Researcher: The target is an ATP-binding domain-containing protein from Betaproteobacteria, possibly just one domain of it: MGQFWTVINNITVLIADALRKADYYAALRRLPLPKPATWLEEGIRANNTVLIDTIQRFKGLESPIVILWGLDTIDLTRSEELLYVGMSRAKSLLIVFGTAATCAAFEGATA

The starting minibinder is: MDELIARILKRLPGVDPDDLARLDDSRDGKAIAFIYPDEDDDDLIELRYVPDPGGDRQPKRVFDADDLSDDEFSALFAA

Folding the sequences together gives this model.
Amino acid sequence: MGQFWTVINNITVLIADALRKADYYAALRRLPLPKPATWLEEGIRANNTVLIDTIQRFKGLESPIVILWGLDTIDLTRSEELLYVGMSRAKSLLIVFGTAATCAAFEGATA
Amino acid sequence: MDELIARILKRLPGVDPDDLARLDDSRDGKAIAFIYPDEDDDDLIELRYVPDPGGDRQPKRVFDADDLSDDEFSALFAA
Repeated sequence: MGQFWTVINNITVLIADALRKADYYAALRRLPLPKPATWLEEGIRANNTVLIDTIQRFKGLESPIVILWGLDTIDLTRSEELLYVGMSRAKSLLIVFGTAATCAAFEGATA
Repeated sequence: MDELIARILKRLPGVDPDDLARLDDSRDGKAIAFIYPDEDDDDLIELRYVPDPGGDRQPKRVFDADDLSDDEFSALFAA
């Protein structure tokens, strides 16, 4: 019980495109999670929750596992500070979602 | 794209927290996975370890997410 809670409670999904966050949040809340896990949007970490937030709002916090999404809709060449901040939120594992071109651009911008 | 996120989230609770800690210790950094859809083929997981500043880039490891069992997925994060 505690180990399962530790893993699921260690996951935060961070949206890079704060201007379009409502669309990303809506897409995420439709996704199934393994029971009993639920989504928690812009809240304080609680048992059985996967957090959803923006990179900008998640100020001064970190999470062992961070999933970055919303990279396809921003200009990565003008977003280096935001990308470094997003990377810094992940303590152990960073998962970058995007098209292949977006992932390549992310790697180039943060190398 | 959102379907890829759902598949990953289904599998992450099976990852042993002790394996995540060993990843940190054994690689001196964090693991970065790039997960992206393929237009005509299976979704790809590209995993690499990012060492401390100045370290050499590790060879990338590419997996077809549709071909991984739960045990194989959890093993991606084992040191």

Where does it sit?

Modeller: Every structure and binding effect here is a prediction, with no measurement behind it. The binder's first strand, through A31, A33 and I35, pairs backbone to backbone with target S92, L94 and V96. Its first helix covers a hydrophobic surface that includes target L31, W69 and F97, while its second lies by target V7, I65 and S92. This design is our initial reference.

Researcher: What do A33M and F77W do?

Modeller: They are predicted to be tolerated, leaving the reference unchanged. Binder M33 keeps the backbone hydrogen bonds to target L94 and V96 and also reaches I95. In the third helix, W77 rests on target L93 as phenylalanine did. The extra bulk fits without evident benefit.

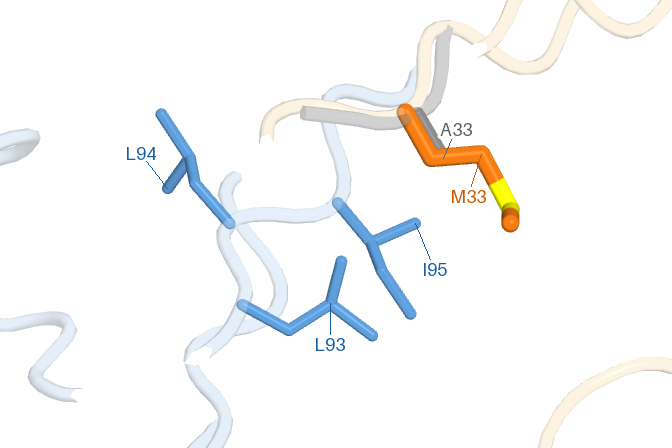
A33M near target L93, L94 and I95, with the old side chain gray, the new one orange and target residues blue. Each close-up shows one of several predicted models, with close polar atoms joined by dashes; some don't hold up in repeat predictions, and the text doesn't count them.

Researcher: And M1L, I32L and R57Y?

Modeller: This mutant is also predicted to be tolerated, and the reference stays. Binder L1 still meets target W69, F97 and G98, and L32 still meets target L94. Loop residue 57 trades a salt bridge with target E107 for tyrosine packing, so that bridge seems replaceable.

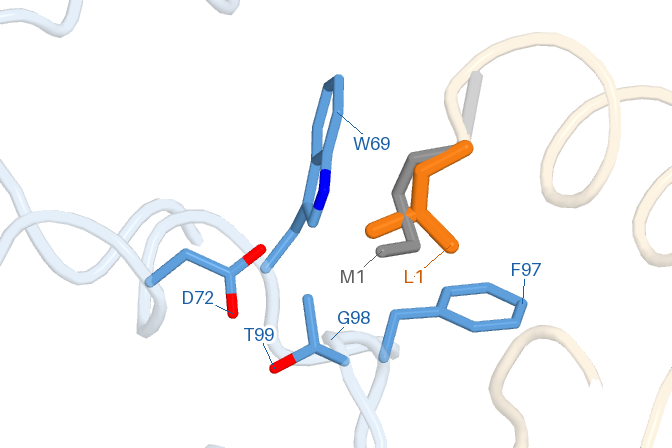
M1L beside target W69, F97 and G98.

Researcher: What about L9F with L12E?

Modeller: The pair is predicted to be severely damaging, with no reliable bound arrangement. In the first helix, binder L9 lay against target I11, L33, W39 and I67, and L12 against I11 and I95. A ring may crowd this surface, or glutamate may bury a charge there.

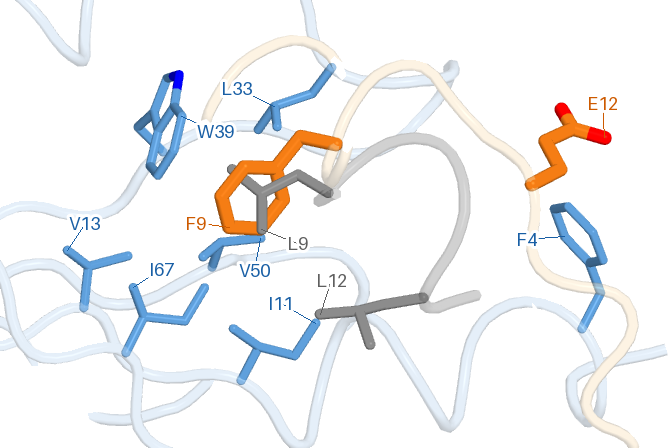
L9F and L12E among target I11, L33, W39 and I67.

Researcher: How does P17K fare?

Modeller: It is predicted to be advantageous and becomes the reference. In the binder's second helix, proline touched target V7, whereas lysine lies against T6. That shift explains little, though a more flexible residue may let the helix settle better.

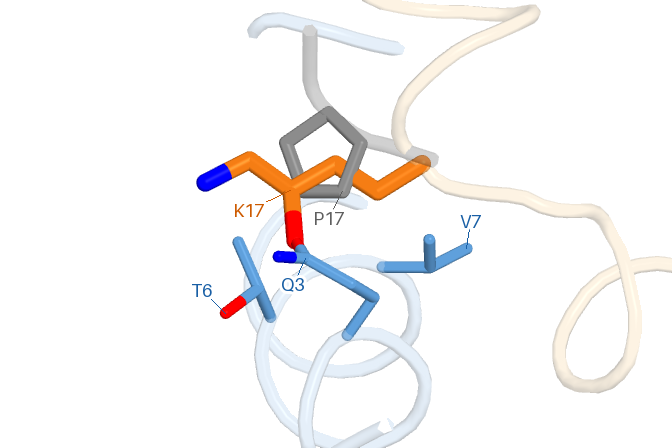
P17K near target Q3, T6 and V7.

Researcher: Suppose we make I5T and A31V.

Modeller: Together they are predicted to be severely damaging, and the binder's placement becomes uncertain. Its I5 covered target L28, W69 and F97, a greasy patch that smaller, polar threonine may suit poorly. Its A31 paired with target S92 and L94, where valine adds a branch near the backbone. Either could be responsible.

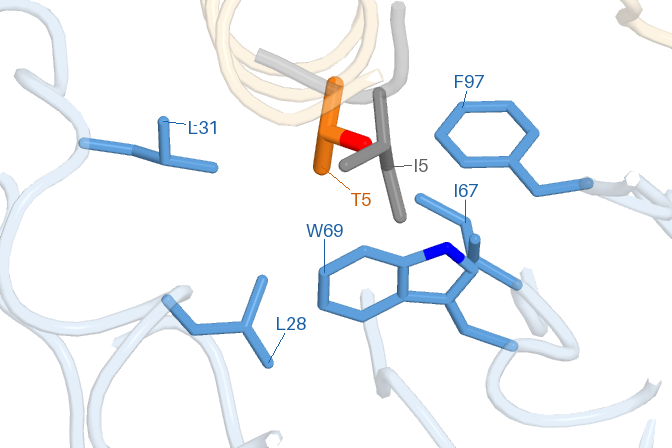
I5T facing target L28, W69 and F97.

Researcher: What happens with I8S, L23A and Y36F?

Modeller: They are predicted to be severely damaging, leaving no credible complex. Binder I8 leaned on target F97, L23 grazed S92, and Y36 met T99, A100 and C103. The mutant gives up two large hydrophobic side chains and tyrosine's hydroxyl, and their effects cannot be separated.

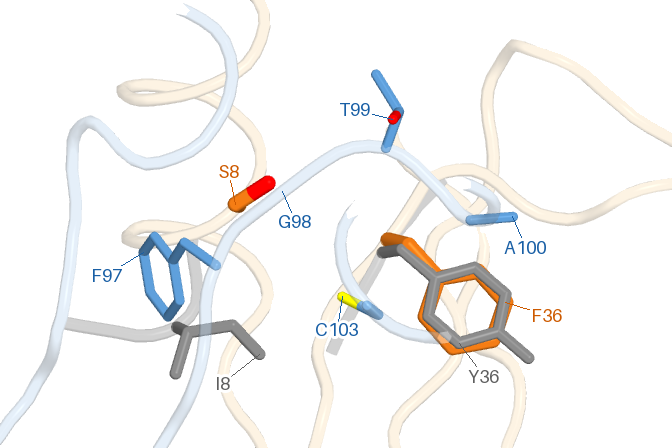
Y36F and I8S around target F97, T99, A100 and C103.

Researcher: And L20V with D24S?

Modeller: That mutant is predicted to be damaging. Binder L20 sat against target V7 and L93, but valine only brushes I65 and S92. Binder D24 hydrogen-bonded to target S92, which serine scarcely reaches. Shorter side chains probably loosen the second helix's hold.

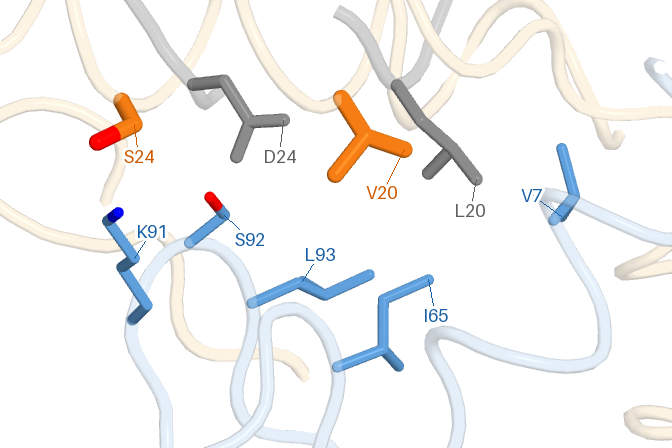
L20V and D24S near target V7, I65, S92 and L93.

Researcher: What does D52K do?

Modeller: The charge reversal is predicted to be damaging. Neither side chain in this binder loop contacts the target consistently, so the effect looks indirect. Binder D24 gains contact with target K91, while binder F34 and R57 lose theirs with E107.

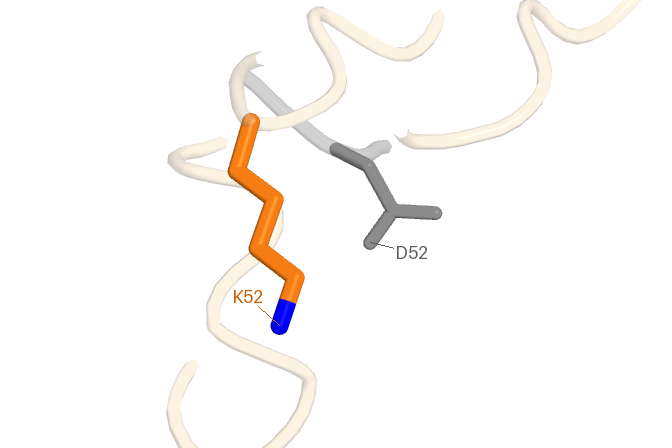
D52K, with the old binder laid onto the new pose and no target residue close enough to draw.

Researcher: How about I35K, R57K and F77A?

Modeller: The combination is predicted to be severely damaging, with no dependable docking. Binder I35 paired with target V96 and lay on I95 and F97, an unpromising setting for a charge. Binder R57 bridged to target E107, as lysine might too, and alanine removes the ring that met target L93. I suspect I35K, but nothing isolates it.

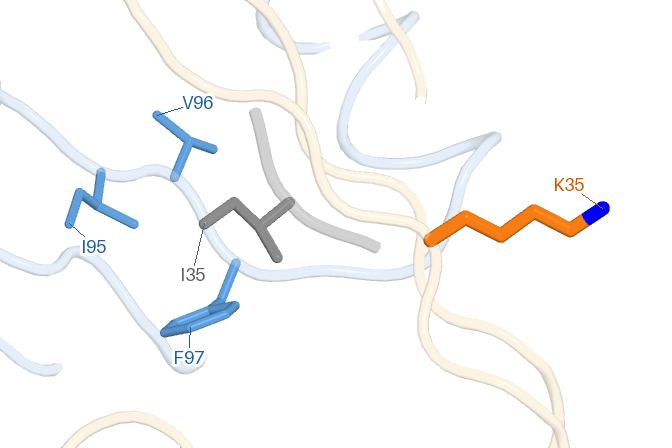
I35K by target I95, V96 and F97, with the mutant laid onto the earlier design's pose.

Researcher: What of L4F and I8M?

Modeller: These are predicted to be damaging. Both original side chains touched target F97. Now binder F4 has no lasting contact, and M8 turns to target I67 and I95. Binder M1 also loses target W69, and P13 loses P34, suggesting the first helix sits less well.

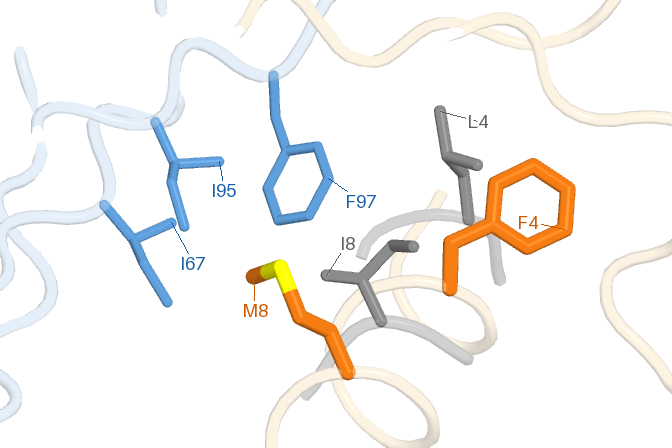
I8M and L4F near target I67, I95 and F97.

Researcher: And L12M with A31L?

Modeller: This pair is predicted to be advantageous, and the reference now carries both. Binder M12 keeps target I11 and I95 and adds V7. Binder L31 retains the backbone bond to target L94 and adds packing on L93. Binder V15 also reaches target V7, and L20 gains a backbone hydrogen bond to S92. Fuller hydrophobic coverage is a plausible reason, though the credit is shared.

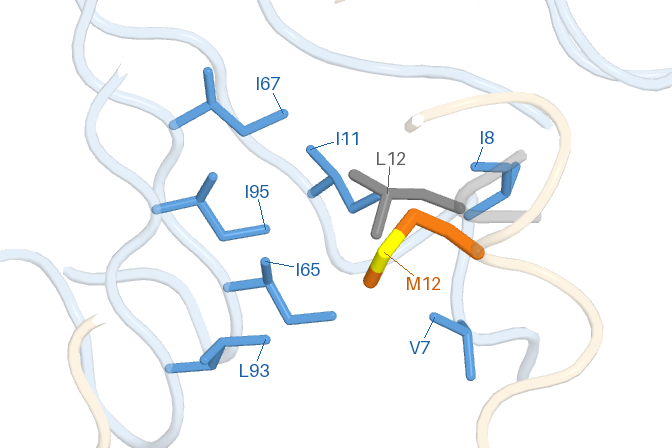
L12M among target V7, I11 and I95.

Researcher: What comes of P13E, K17L and F34I?

Modeller: They are predicted to be advantageous, and all three enter the reference. Binder E13 keeps proline's contact with target P34 but not I8. Binder L17 meets target T6 and V7, where lysine had most recently touched W5. Binder I34 holds target V96, C103 and F106 and adds E107. The aliphatic side chains may fit better, despite binder M12 losing target I11, but no single mutation is shown to be the cause.

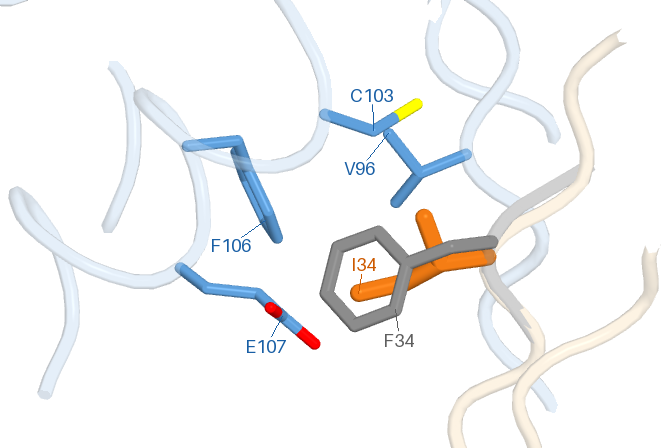
F34I against target V96, C103, F106 and E107.

Researcher: What about I35V alone?

Modeller: It is predicted to be damaging. Valine keeps the backbone pairing with target V96, adds a bond to G98 and still touches F97, but loses I95. Binder A33 picks up that contact, apparently without replacing isoleucine's extra carbon.

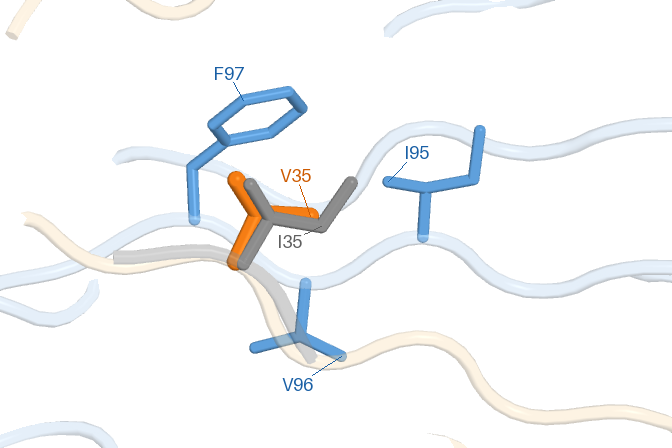
I35V beside target I95, V96 and F97.

Researcher: And D2L, L23N and E46L?

Modeller: As a set they are predicted to be damaging. Binder L2 extends from target L31 to A27 and W69, and L46 replaces a like-charge approach to target E107 with packing. However, N23 loses target S92, and binder L20 and L31 lose their backbone bonds to it. Those losses may outweigh the gains.

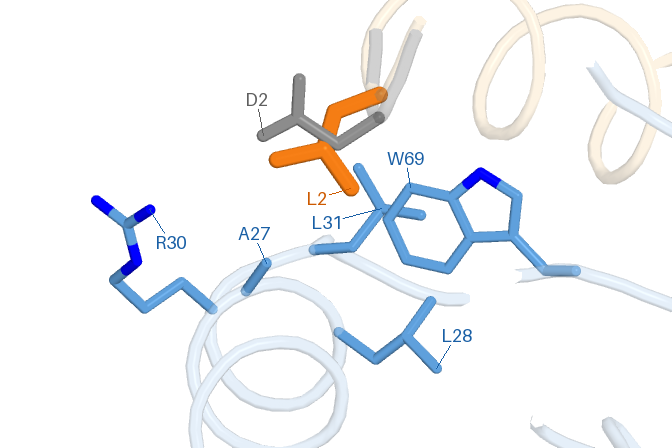
D2L near target A27, L31 and W69.

Researcher: How does I5M compare?

Modeller: It is predicted to be tolerated, so the reference keeps isoleucine. Methionine retains target L31, W69 and F97 and adds L28 and I67. Meanwhile binder M12 loses target V7 and I95, and D2 loses target L31, which may cancel the gain.

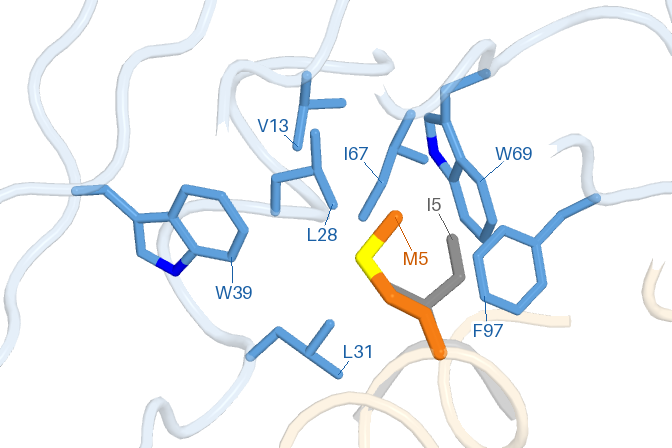
I5M among target L28, L31, I67, W69 and F97.

Researcher: What does L31K do in the binder?

Modeller: This mutation is predicted to be severely damaging. The backbone bonds to target S92 and L94 survive, but packing on L93 disappears. Binder L20 also loses target S92 and L93, and I34 loses V96. A charge here probably disrupts the hydrophobic cluster beside the paired strands.

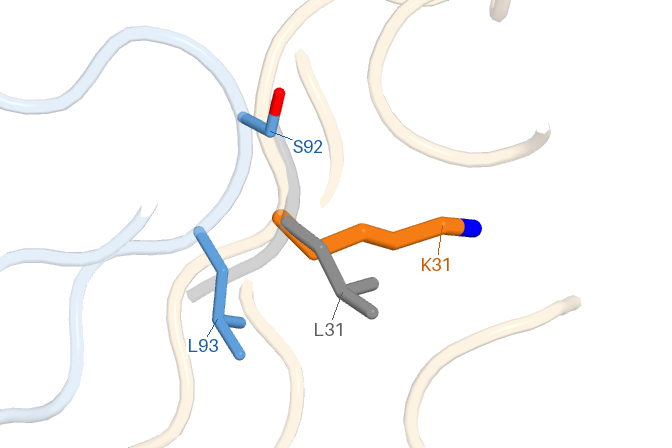
Binder L31K next to target S92 and L93.

Researcher: And I5V with E46L?

Modeller: The two are predicted to be severely damaging. Binder V5 touches the same target L31, W69 and F97, while L46 in the second strand no longer approaches E107. The contacts don't explain so large a loss. Valine may underfill the patch, but E46L appeared in another damaging mutant too.

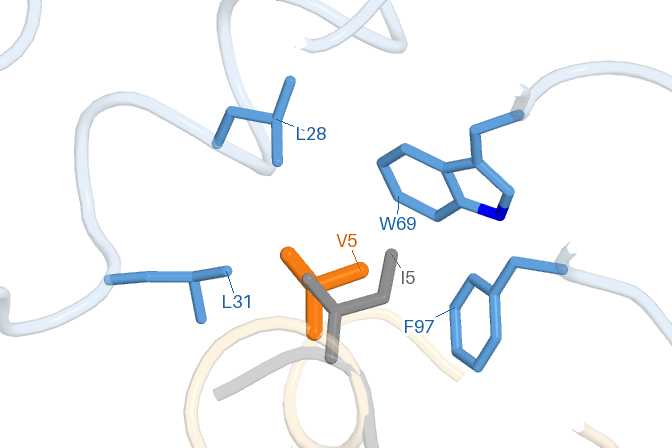
I5V facing target L31, W69 and F97.

Researcher: What about D2Y, E13M and K30E?

Modeller: That mutant is predicted to be severely damaging, and no trustworthy pose emerges. Binder D2 touched target L31, and E13 touched P34; both become more hydrophobic. Binder K30 lay on target A90 and hydrogen-bonded to the backbone of M87. Glutamate cannot donate that bond, a possible but unproven cause.

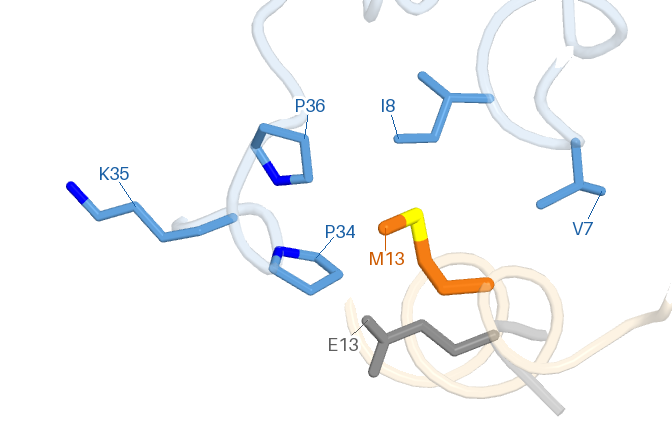
E13M near target I8, P34 and K35.

Researcher: Which design comes out best overall?

Modeller: The reference carrying L12M, P13E, P17L, A31L and F34I. It is predicted to bind far better than the start, with a confidently modelled interface: MDELIARILKRMEGVDLDDLARLDDSRDGKLIAIIYPDEDDDDLIELRYVPDPGGDRQPKRVFDADDLSDDEFSALFAA

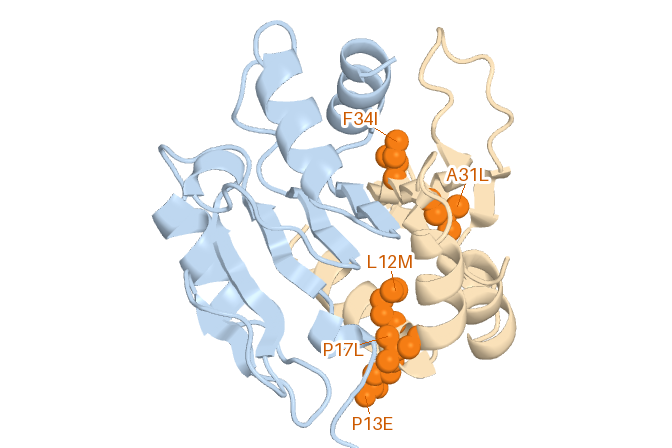
The final complex, with the target pale blue, the binder pale orange and side chains that differ from the start as orange spheres.

Researcher: So what does this target want from a binder?

Modeller: The predictions favor a strand paired with target S92, L94 and V96, flanked by hydrophobic side chains. The clearest cases are leucine over lysine at binder 31, against target L93, and isoleucine over valine at 35, against I95 and F97. Isoleucine at binder 34 suits the V96, C103 and F106 surface.

In the helices, they favor isoleucine or methionine at binder 5 for target L31, W69 and F97, with L4, I8 and L9 retained. Binder M12, L17 and L20 supply nonpolar cover around target V7, while K30 and D24 offer polar contacts to the target's M87 backbone and K91.

They disfavor charges on the hydrophobic face, shortened side chains at its center, and D52K, although many individual effects remain entangled. Extra contacts alone, as with I5M, do not ensure better predicted binding.